Mutating a minibinder against malonate decarboxylase acyl carrier protein

The target was malonate decarboxylase acyl carrier protein from Burkholderiaceae.

Target sequence: MEQLGFSFDGLASSDRGIYAIAGVVASGDLEILIERKALDGRCEVAINTSIHGFETTWRAVMQRFVTNRPLADTRVTVNDSGATPAIVSLRLAQAAQSLDEESR

Starting binder: QIEEFEEELKLLEELAEIMKKELKKMMEKEDDGSSISDSELSKEFAFWIAFKKEIEEFKKDLKRYKRRKERERLQ

Predicted starting complex, target first:
């Protein structure tokens, strides 16, 4: 297992949910947890993955996800079992949509 | 919208290029007498191939979608 960590500046928003989850830890898939946390306006990402050597790919995927989203003071936790970047992006979007729906 | 799907395809292709560069770096370390096993390298290569296959399926789906929207416009 490889463990990665990233920190991004996030956009602020007062209309956000507290918690969202998407996906499952299964072969070729991943589980994403997004939660509110006091992080001085940052979005903190923690990744645990069964595939190694693709840190730059992960950073690019997460950078695109955070860009233009209201994710200040948000922790994103990823447990990956070999999801491709397309699946990762899908699960991130699902989690973000769930978070927005909880905000009203 | 077709434009949003085309942008997504472009982004996926960009990610594929980043991943390819990382895979090439793993191969270069192995050529440098690294102890990395062939099975580990095969796993990363297979993962790259799987992603490329997903991109090709996305292209096929987008082509189908474009033809459907064109037919709807001509009615």
């Amino acid at each position: 297992m490889e463990q990665l960590g990233f920190s991004f500046d996030g956009l602020a928003s007062s209309d956000r949910g507290i918690y969202a989850i998407a996906g499952v830890v299964a072969s070729g898939d991943l589980e994403i947890l997004i939660e509110r946390k006091a992080l001085d306006g940052r979005c903190e990402v923690a990744i645990n993955t069964s595939i190694h050597g693709f840190e730059t790919t992960w950073r690019a995927v997460m950078q695109r996800f955070v860009t233009n989203r209201p994710l200040a003071d948000t922790r994103v936790t990823v447990n990956d079992s070999g999801a491709t970047p397309a699946i990762v992006s899908l699960r991130l979007a699902q989690a973000a949509q769930s978070l927005d729906e909880e905000s009203r | 919208q077709i434009e949003e799907f085309e942008e997504e395809l472009k982004l996926l292709e960009e990610l594929a290029e980043i991943m390819k560069k990382e895979l090439k770096k793993m191969m270069e370390k192995e050529d440098d007498g690294s102890s990395i096993s062939d099975s580990e390298l095969s796993k990363e290569f297979a993962f790259w191939i799987a992603f490329k296959k997903e991109i090709e399926e996305f292209k096929k789906d987008l082509k189908r979608y474009k033809r459907r929207k064109e037919r709807e416009r001509l009615q």

All structures and effects here were predicted by computation and judged at the interface, not measured.

The first mutant changed binder leucine 15 to phenylalanine, methionine 19 to leucine and lysine 43 to glutamate. Predicted binding was greatly reduced. Leu15 had touched target Ala60 and Val61, Met19 target Phe54 and Pro85, and Lys43 target Ile51. The mutant could not be placed reliably, perhaps because the reshaped side chains fitted these nonpolar surfaces poorly.

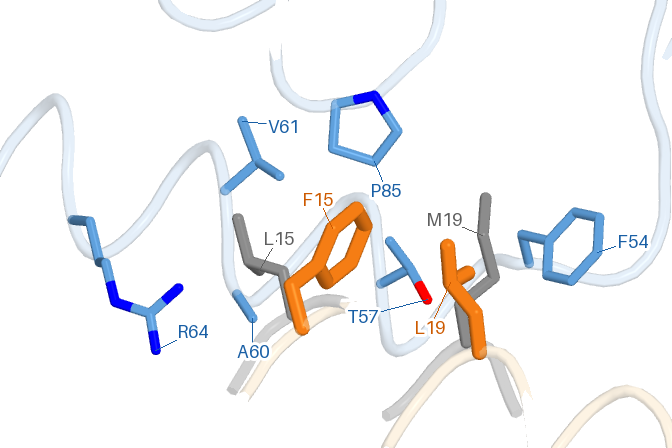
Leucine 15 to phenylalanine and methionine 19 to leucine near target Phe54 and Val61, with old side chains gray, new ones orange and target residues blue. Dashes in these pictures mark polar contacts in a single prediction; some don't hold up in repeat predictions, and the text doesn't count them.

Glutamate 22 to serine, glutamate 44 to glutamine and phenylalanine 51 to methionine were together expected to hurt. Glu22, on the binder's first helix, had hydrogen-bonded to the backbone of target Glu55, Thr56 and Thr57 and to both threonine side chains. The binder now sat differently, with positions 22 and 44 disengaged and Met51 against target Arg64.

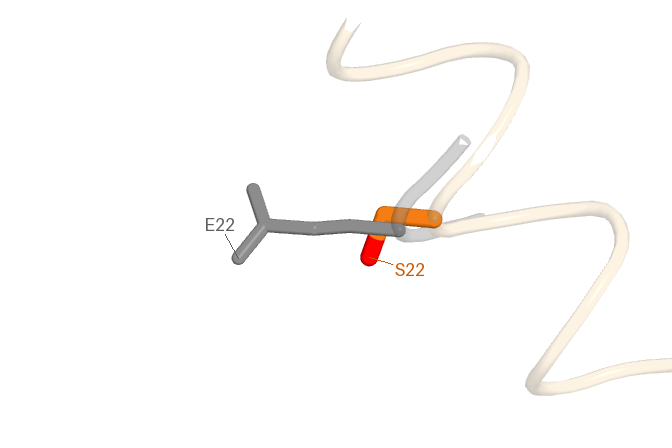
Glutamate 22 to serine in the binder.

Combining glutamate 14 to lysine, isoleucine 18 to alanine and glutamate 54 to tryptophan was predicted to be very harmful. Ile18 had covered target Thr56 and Thr57, and binder Glu54 had hydrogen-bonded to target Thr84, while Glu14 had no lasting partner. No dependable complex emerged, possibly reflecting lost packing and hydrogen bonding.

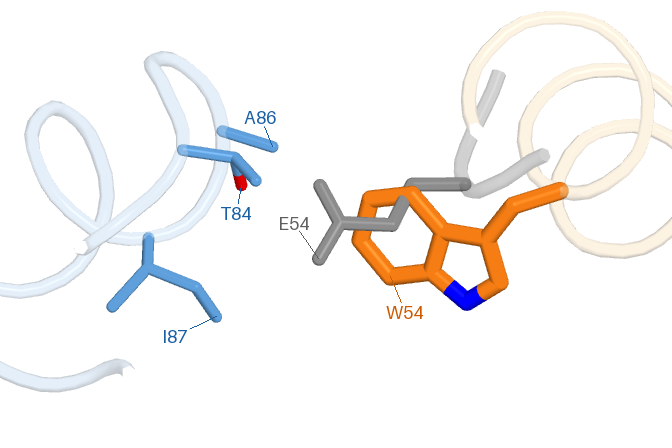
Glutamate 54 to tryptophan near target Thr84, Ala86 and Ile87.

Phenylalanine 47 to leucine with glutamate 54 to aspartate was predicted to destabilize the complex severely. From the second helix, Phe47 had bridged two target loops, touching Ile51 and Phe54 in one and Gly82 through Thr84 in the other. The smaller replacements may have lacked reach, though the binder's placement was too uncertain to tell.

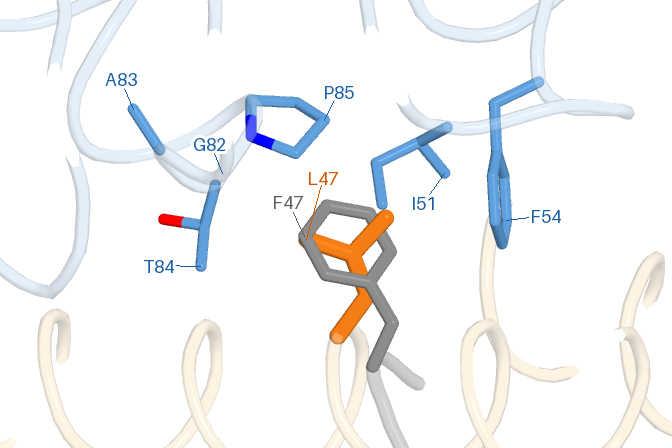
Phenylalanine 47 to leucine near target Ile51, Phe54 and Thr84.

With methionine 19 to glutamine and phenylalanine 47 to tryptophan, predicted binding was reduced. Both original residues had leaned on target Phe54. In the altered arrangement, Gln19 had no steady partner and Trp47 met target Arg64, suggesting that added polarity or bulk had upset the hydrophobic cluster.

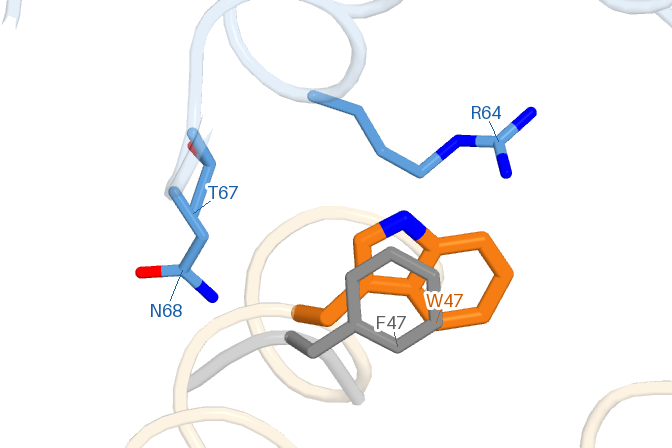
Phenylalanine 47 to tryptophan with target Arg64, Thr67 and Asn68.

Glutamate 22 to phenylalanine plus phenylalanine 47 to valine was expected to hurt badly. The prediction settled on no clear binding mode. Phenylalanine could not supply hydrogen bonds to the target threonines, and valine was probably too small to span the target loops.

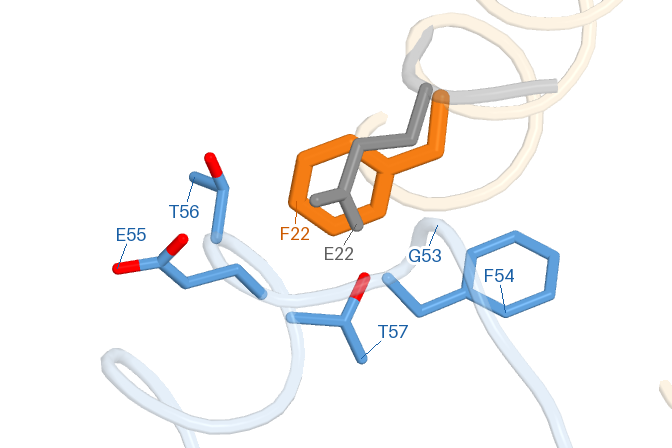
Glutamate 22 to phenylalanine near target Thr56 and Thr57.

Methionine 19 to isoleucine and glutamate 22 to tyrosine sharply reduced predicted binding. No trustworthy contacts were available. Branched isoleucine may have fitted target Phe54 and Pro85 less well than flexible methionine, while tyrosine removed the carboxylate facing the target threonines.

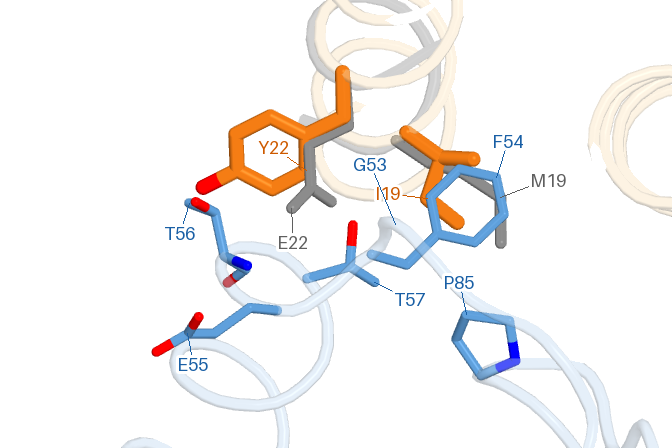
Glutamate 22 to tyrosine and methionine 19 to isoleucine near target Phe54, Thr57 and Pro85.

A mutant carrying leucine 12 to phenylalanine, glutamate 22 to phenylalanine and glutamate 44 to glutamine was predicted to destabilize the complex strongly. Leu12 had touched target Ala86, and Glu44 had hydrogen-bonded to target His52. With no convincing placement, loss of the Glu22 hydrogen bonds was a plausible but unproven cause.

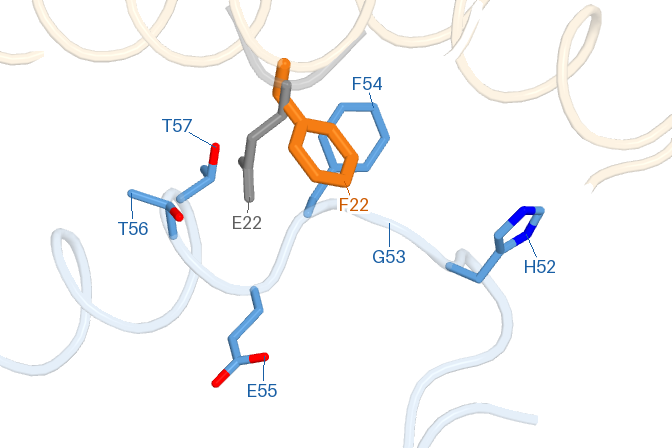
Glutamate 22 to phenylalanine beside target His52 through Thr57.

Glutamate 22 to lysine, glutamate 44 to tyrosine and phenylalanine 51 to glycine were predicted to be highly harmful. The binding geometry was unresolved. Lysine would bring positive charge to the start of a target helix, a setting that generally favors negative charge, and glycine removed the ring that had covered target Thr84 through Ala86.

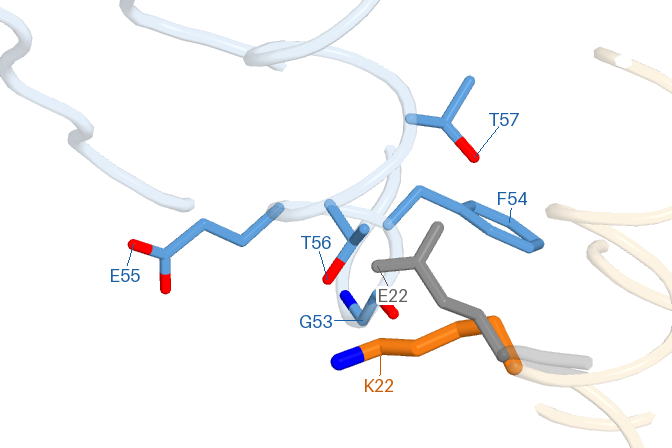
Glutamate 22 to lysine near target Glu55, Thr56 and Thr57.

With glutamate 22 to aspartate and glutamate 44 to methionine, predicted binding was improved. Asp22 kept hydrogen bonds to target Thr56 and Thr57, though it reached the backbone only at Thr57. Met44 gave up the hydrogen bond to target His52 and lay against target Gly53 and Phe54. Keeping an acid while adding nonpolar cover may have outweighed packing lost at binder Met26 and Lys43. This mutant replaced the start as the incumbent, the base for further mutations.

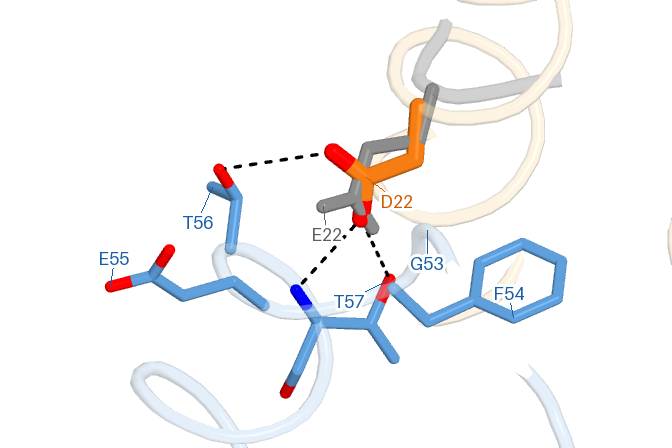
Glutamate 22 to aspartate near target Phe54, Thr56 and Thr57.

Leucine 11 to methionine and phenylalanine 51 to tyrosine were predicted to be harmless but brought no gain, so the incumbent stayed. Met11 still touched target Arg64, and Tyr51 target Thr84 and Pro85, consistent with conservative replacements.

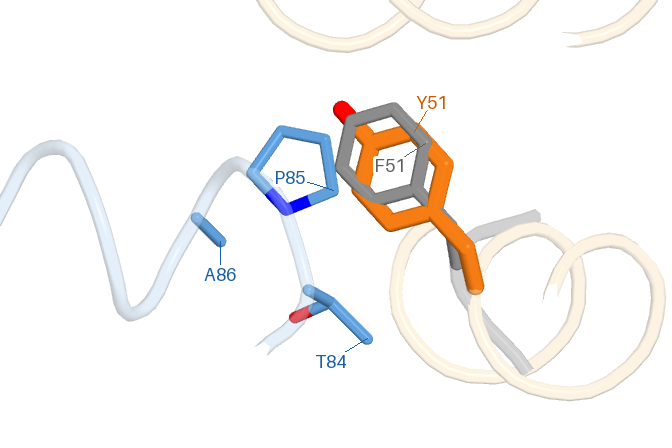
Phenylalanine 51 to tyrosine near target Thr84 and Pro85.

Leucine 12 to methionine, phenylalanine 51 to arginine and glutamate 54 to aspartate were expected to hurt greatly. The old residues had together lined target Thr84 through Ala86. The mutant lacked a credible bound structure, perhaps because arginine packed poorly there or aspartate fell short of target Thr84.

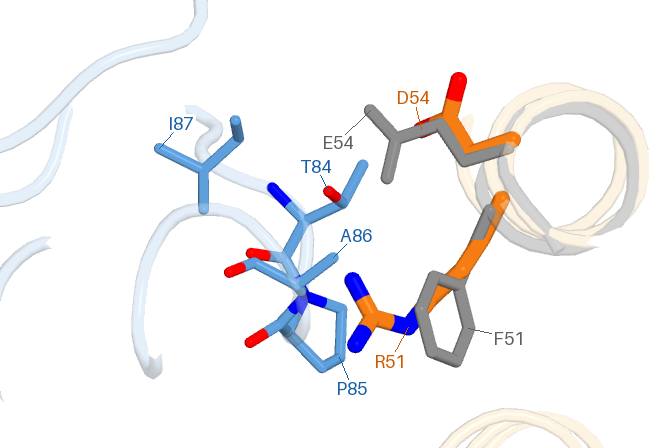
Phenylalanine 51 to arginine and glutamate 54 to aspartate near target Thr84 through Ile87.

After aspartate 22 to serine and phenylalanine 51 to asparagine, predicted binding fell steeply. Ser22 still touched target Phe54 but lost the hydrogen bonds to target Thr56 and Thr57. Asn51 left target Pro85 and bonded to the backbone of target Ala86, while binder Glu54 lost its bond to target Thr84. The new contacts apparently could not compensate.

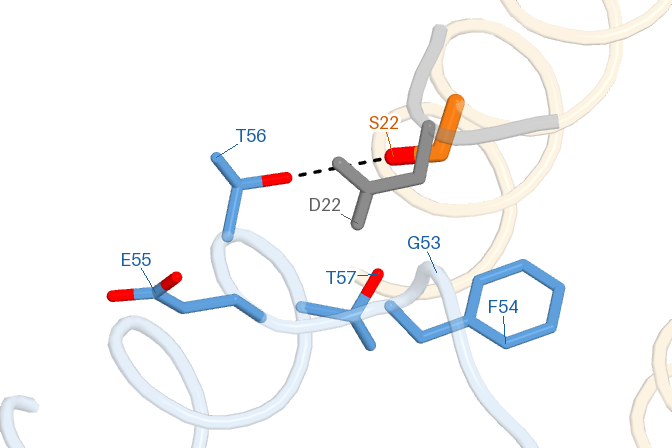
Aspartate 22 to serine near target Phe54, Thr56 and Thr57.

Glutamate 8 to aspartate, leucine 11 to glutamate and aspartate 22 to phenylalanine were predicted to be severely harmful. Although Glu11 might have paired with target Arg64, no reliable complex was found. Losing the acid at binder position 22 was again a likely contributor.

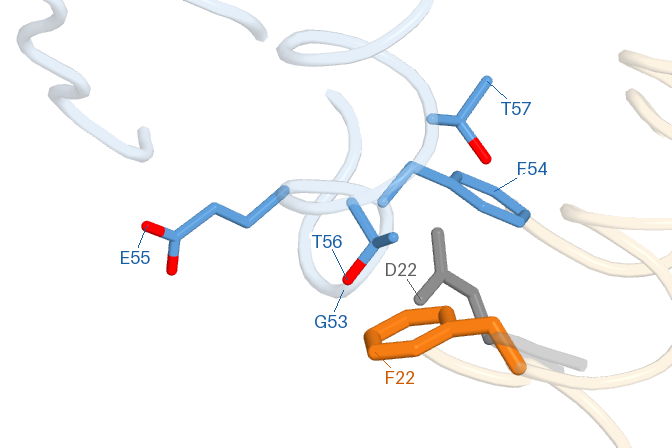
Aspartate 22 to phenylalanine near target Thr56 and Thr57.

Leucine 11 to phenylalanine, alanine 50 to arginine and phenylalanine 51 to histidine were predicted to stabilize the complex. Where Leu11 had touched only target Arg64, Phe11 also reached target Ala60 and Val61. Arg50, at a previously idle position, hydrogen-bonded to the backbone of target Gly82 and rested on target Thr84. His51 retained target Pro85, and binder Glu8 gained a salt bridge to target Arg64. The wider coverage probably helped, though no single mutation could be credited. All three passed into the new incumbent.

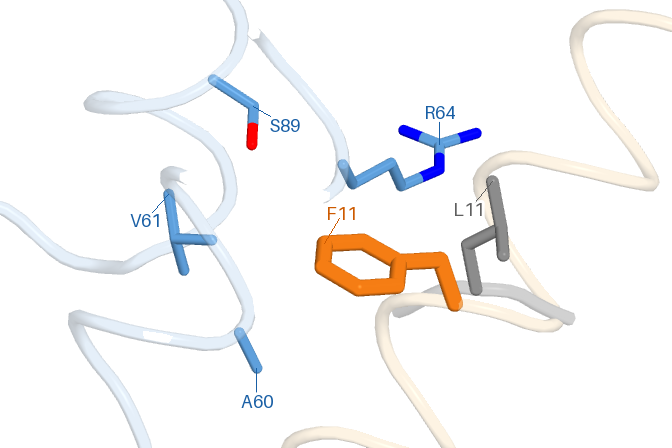
Leucine 11 to phenylalanine near target Ala60, Val61 and Arg64.

Phenylalanine 11 to tyrosine with aspartate 22 to tyrosine greatly reduced predicted binding. The binder's position became uncertain. A hydroxyl may have been unwelcome beside target Ala60 and Val61, but the missing carboxylate at the target threonines could equally explain it.

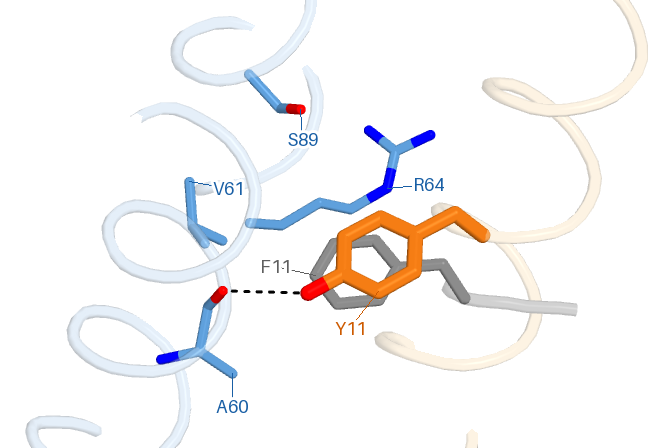
Phenylalanine 11 to tyrosine near target Ala60, Val61 and Arg64.

Leucine 15 to tryptophan and methionine 19 to tyrosine were expected to do considerable harm. Leu15 had fitted against target Val61 and Pro85, and Met19 against target Phe54, Thr57 and Pro85. Large rings probably overcrowded this central patch, although there was no firm structure to confirm it.

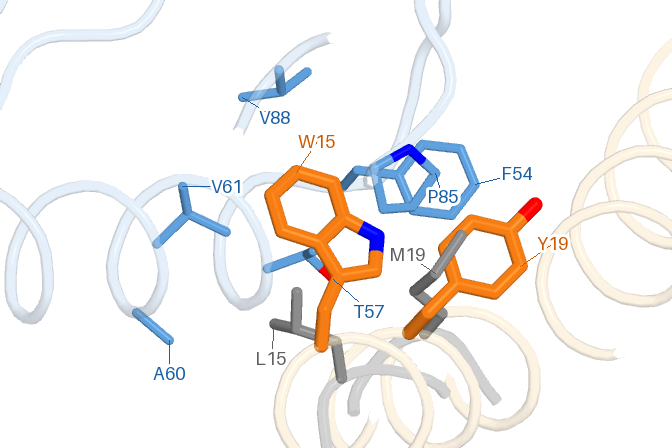
Leucine 15 to tryptophan and methionine 19 to tyrosine near target Phe54, Val61 and Pro85.

Glutamate 8 to leucine, leucine 12 to methionine and phenylalanine 47 to asparagine left predicted binding essentially unchanged, and the incumbent was kept. Leu8 traded the salt bridge for packing against target Ser89 and Leu90, and Met12 stayed on target Ala86. Asn47 still touched target Ile51, Phe54 and Thr84, and its hydrogen bonds to the backbone of target Gly82 and Ala83 may have offset the missing ring.

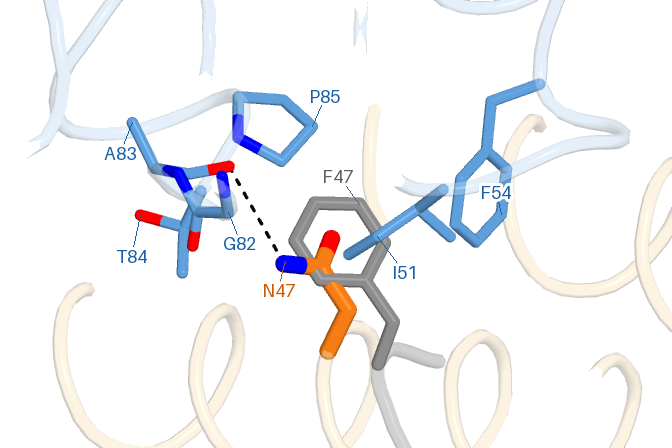
Phenylalanine 47 to asparagine near target Phe54, Gly82 and Ala83.

Glutamate 8 to arginine plus glutamate 54 to arginine was expected neither to help nor to hurt, and was not adopted. Arg8 sat near the like charge of target Arg64 but hydrogen-bonded to target Ser89. Arg54 exchanged the bond to target Thr84 for packing against target Ala86 and Ile87. Gains and losses seemed to cancel.

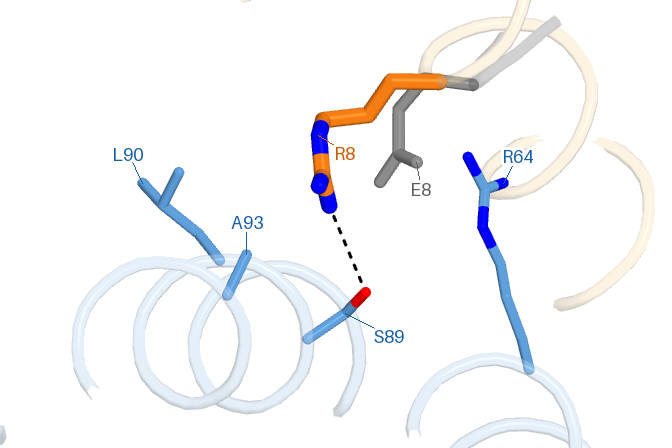
Glutamate 8 to arginine near target Arg64 and Ser89.

The best design carried Phe11, Asp22, Met44, Arg50 and His51, and its predicted binding was greatly improved over the start, with a confidently modelled interface.

Final binder: QIEEFEEELKFLEELAEIMKKDLKKMMEKEDDGSSISDSELSKMFAFWIRHKKEIEEFKKDLKRYKRRKERERLQ

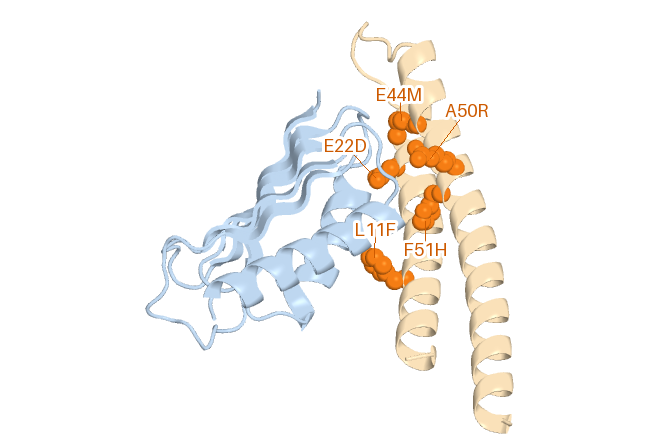
The final complex, with the target pale blue, the binder pale orange and side chains that differ from the start as orange spheres.

The predictions favored an acid at binder position 22, hydrogen-bonding to target Thr56 and Thr57. Every mutant without it fared worse, though each carried other mutations too. They also favored medium-sized nonpolar residues at binder positions 15, 18 and 19, and a residue at 47 that engaged both target loops, either phenylalanine or, in one combination, hydrogen-bonding asparagine.

Around that core, the preferred combination put Phe11 on target Ala60, Val61 and Arg64, Met44 on target His52 through Phe54, Arg50 at target Gly82 and a ring at position 51 against target Pro85. Binder positions 8, 12 and 54 accepted some alternatives. The choices to avoid, all judged in combinations, were aromatics, serine or lysine at 22, large rings at 15 or 19, leucine, valine or tryptophan at 47, nonaromatic residues at 51, and aspartate or tryptophan at 54.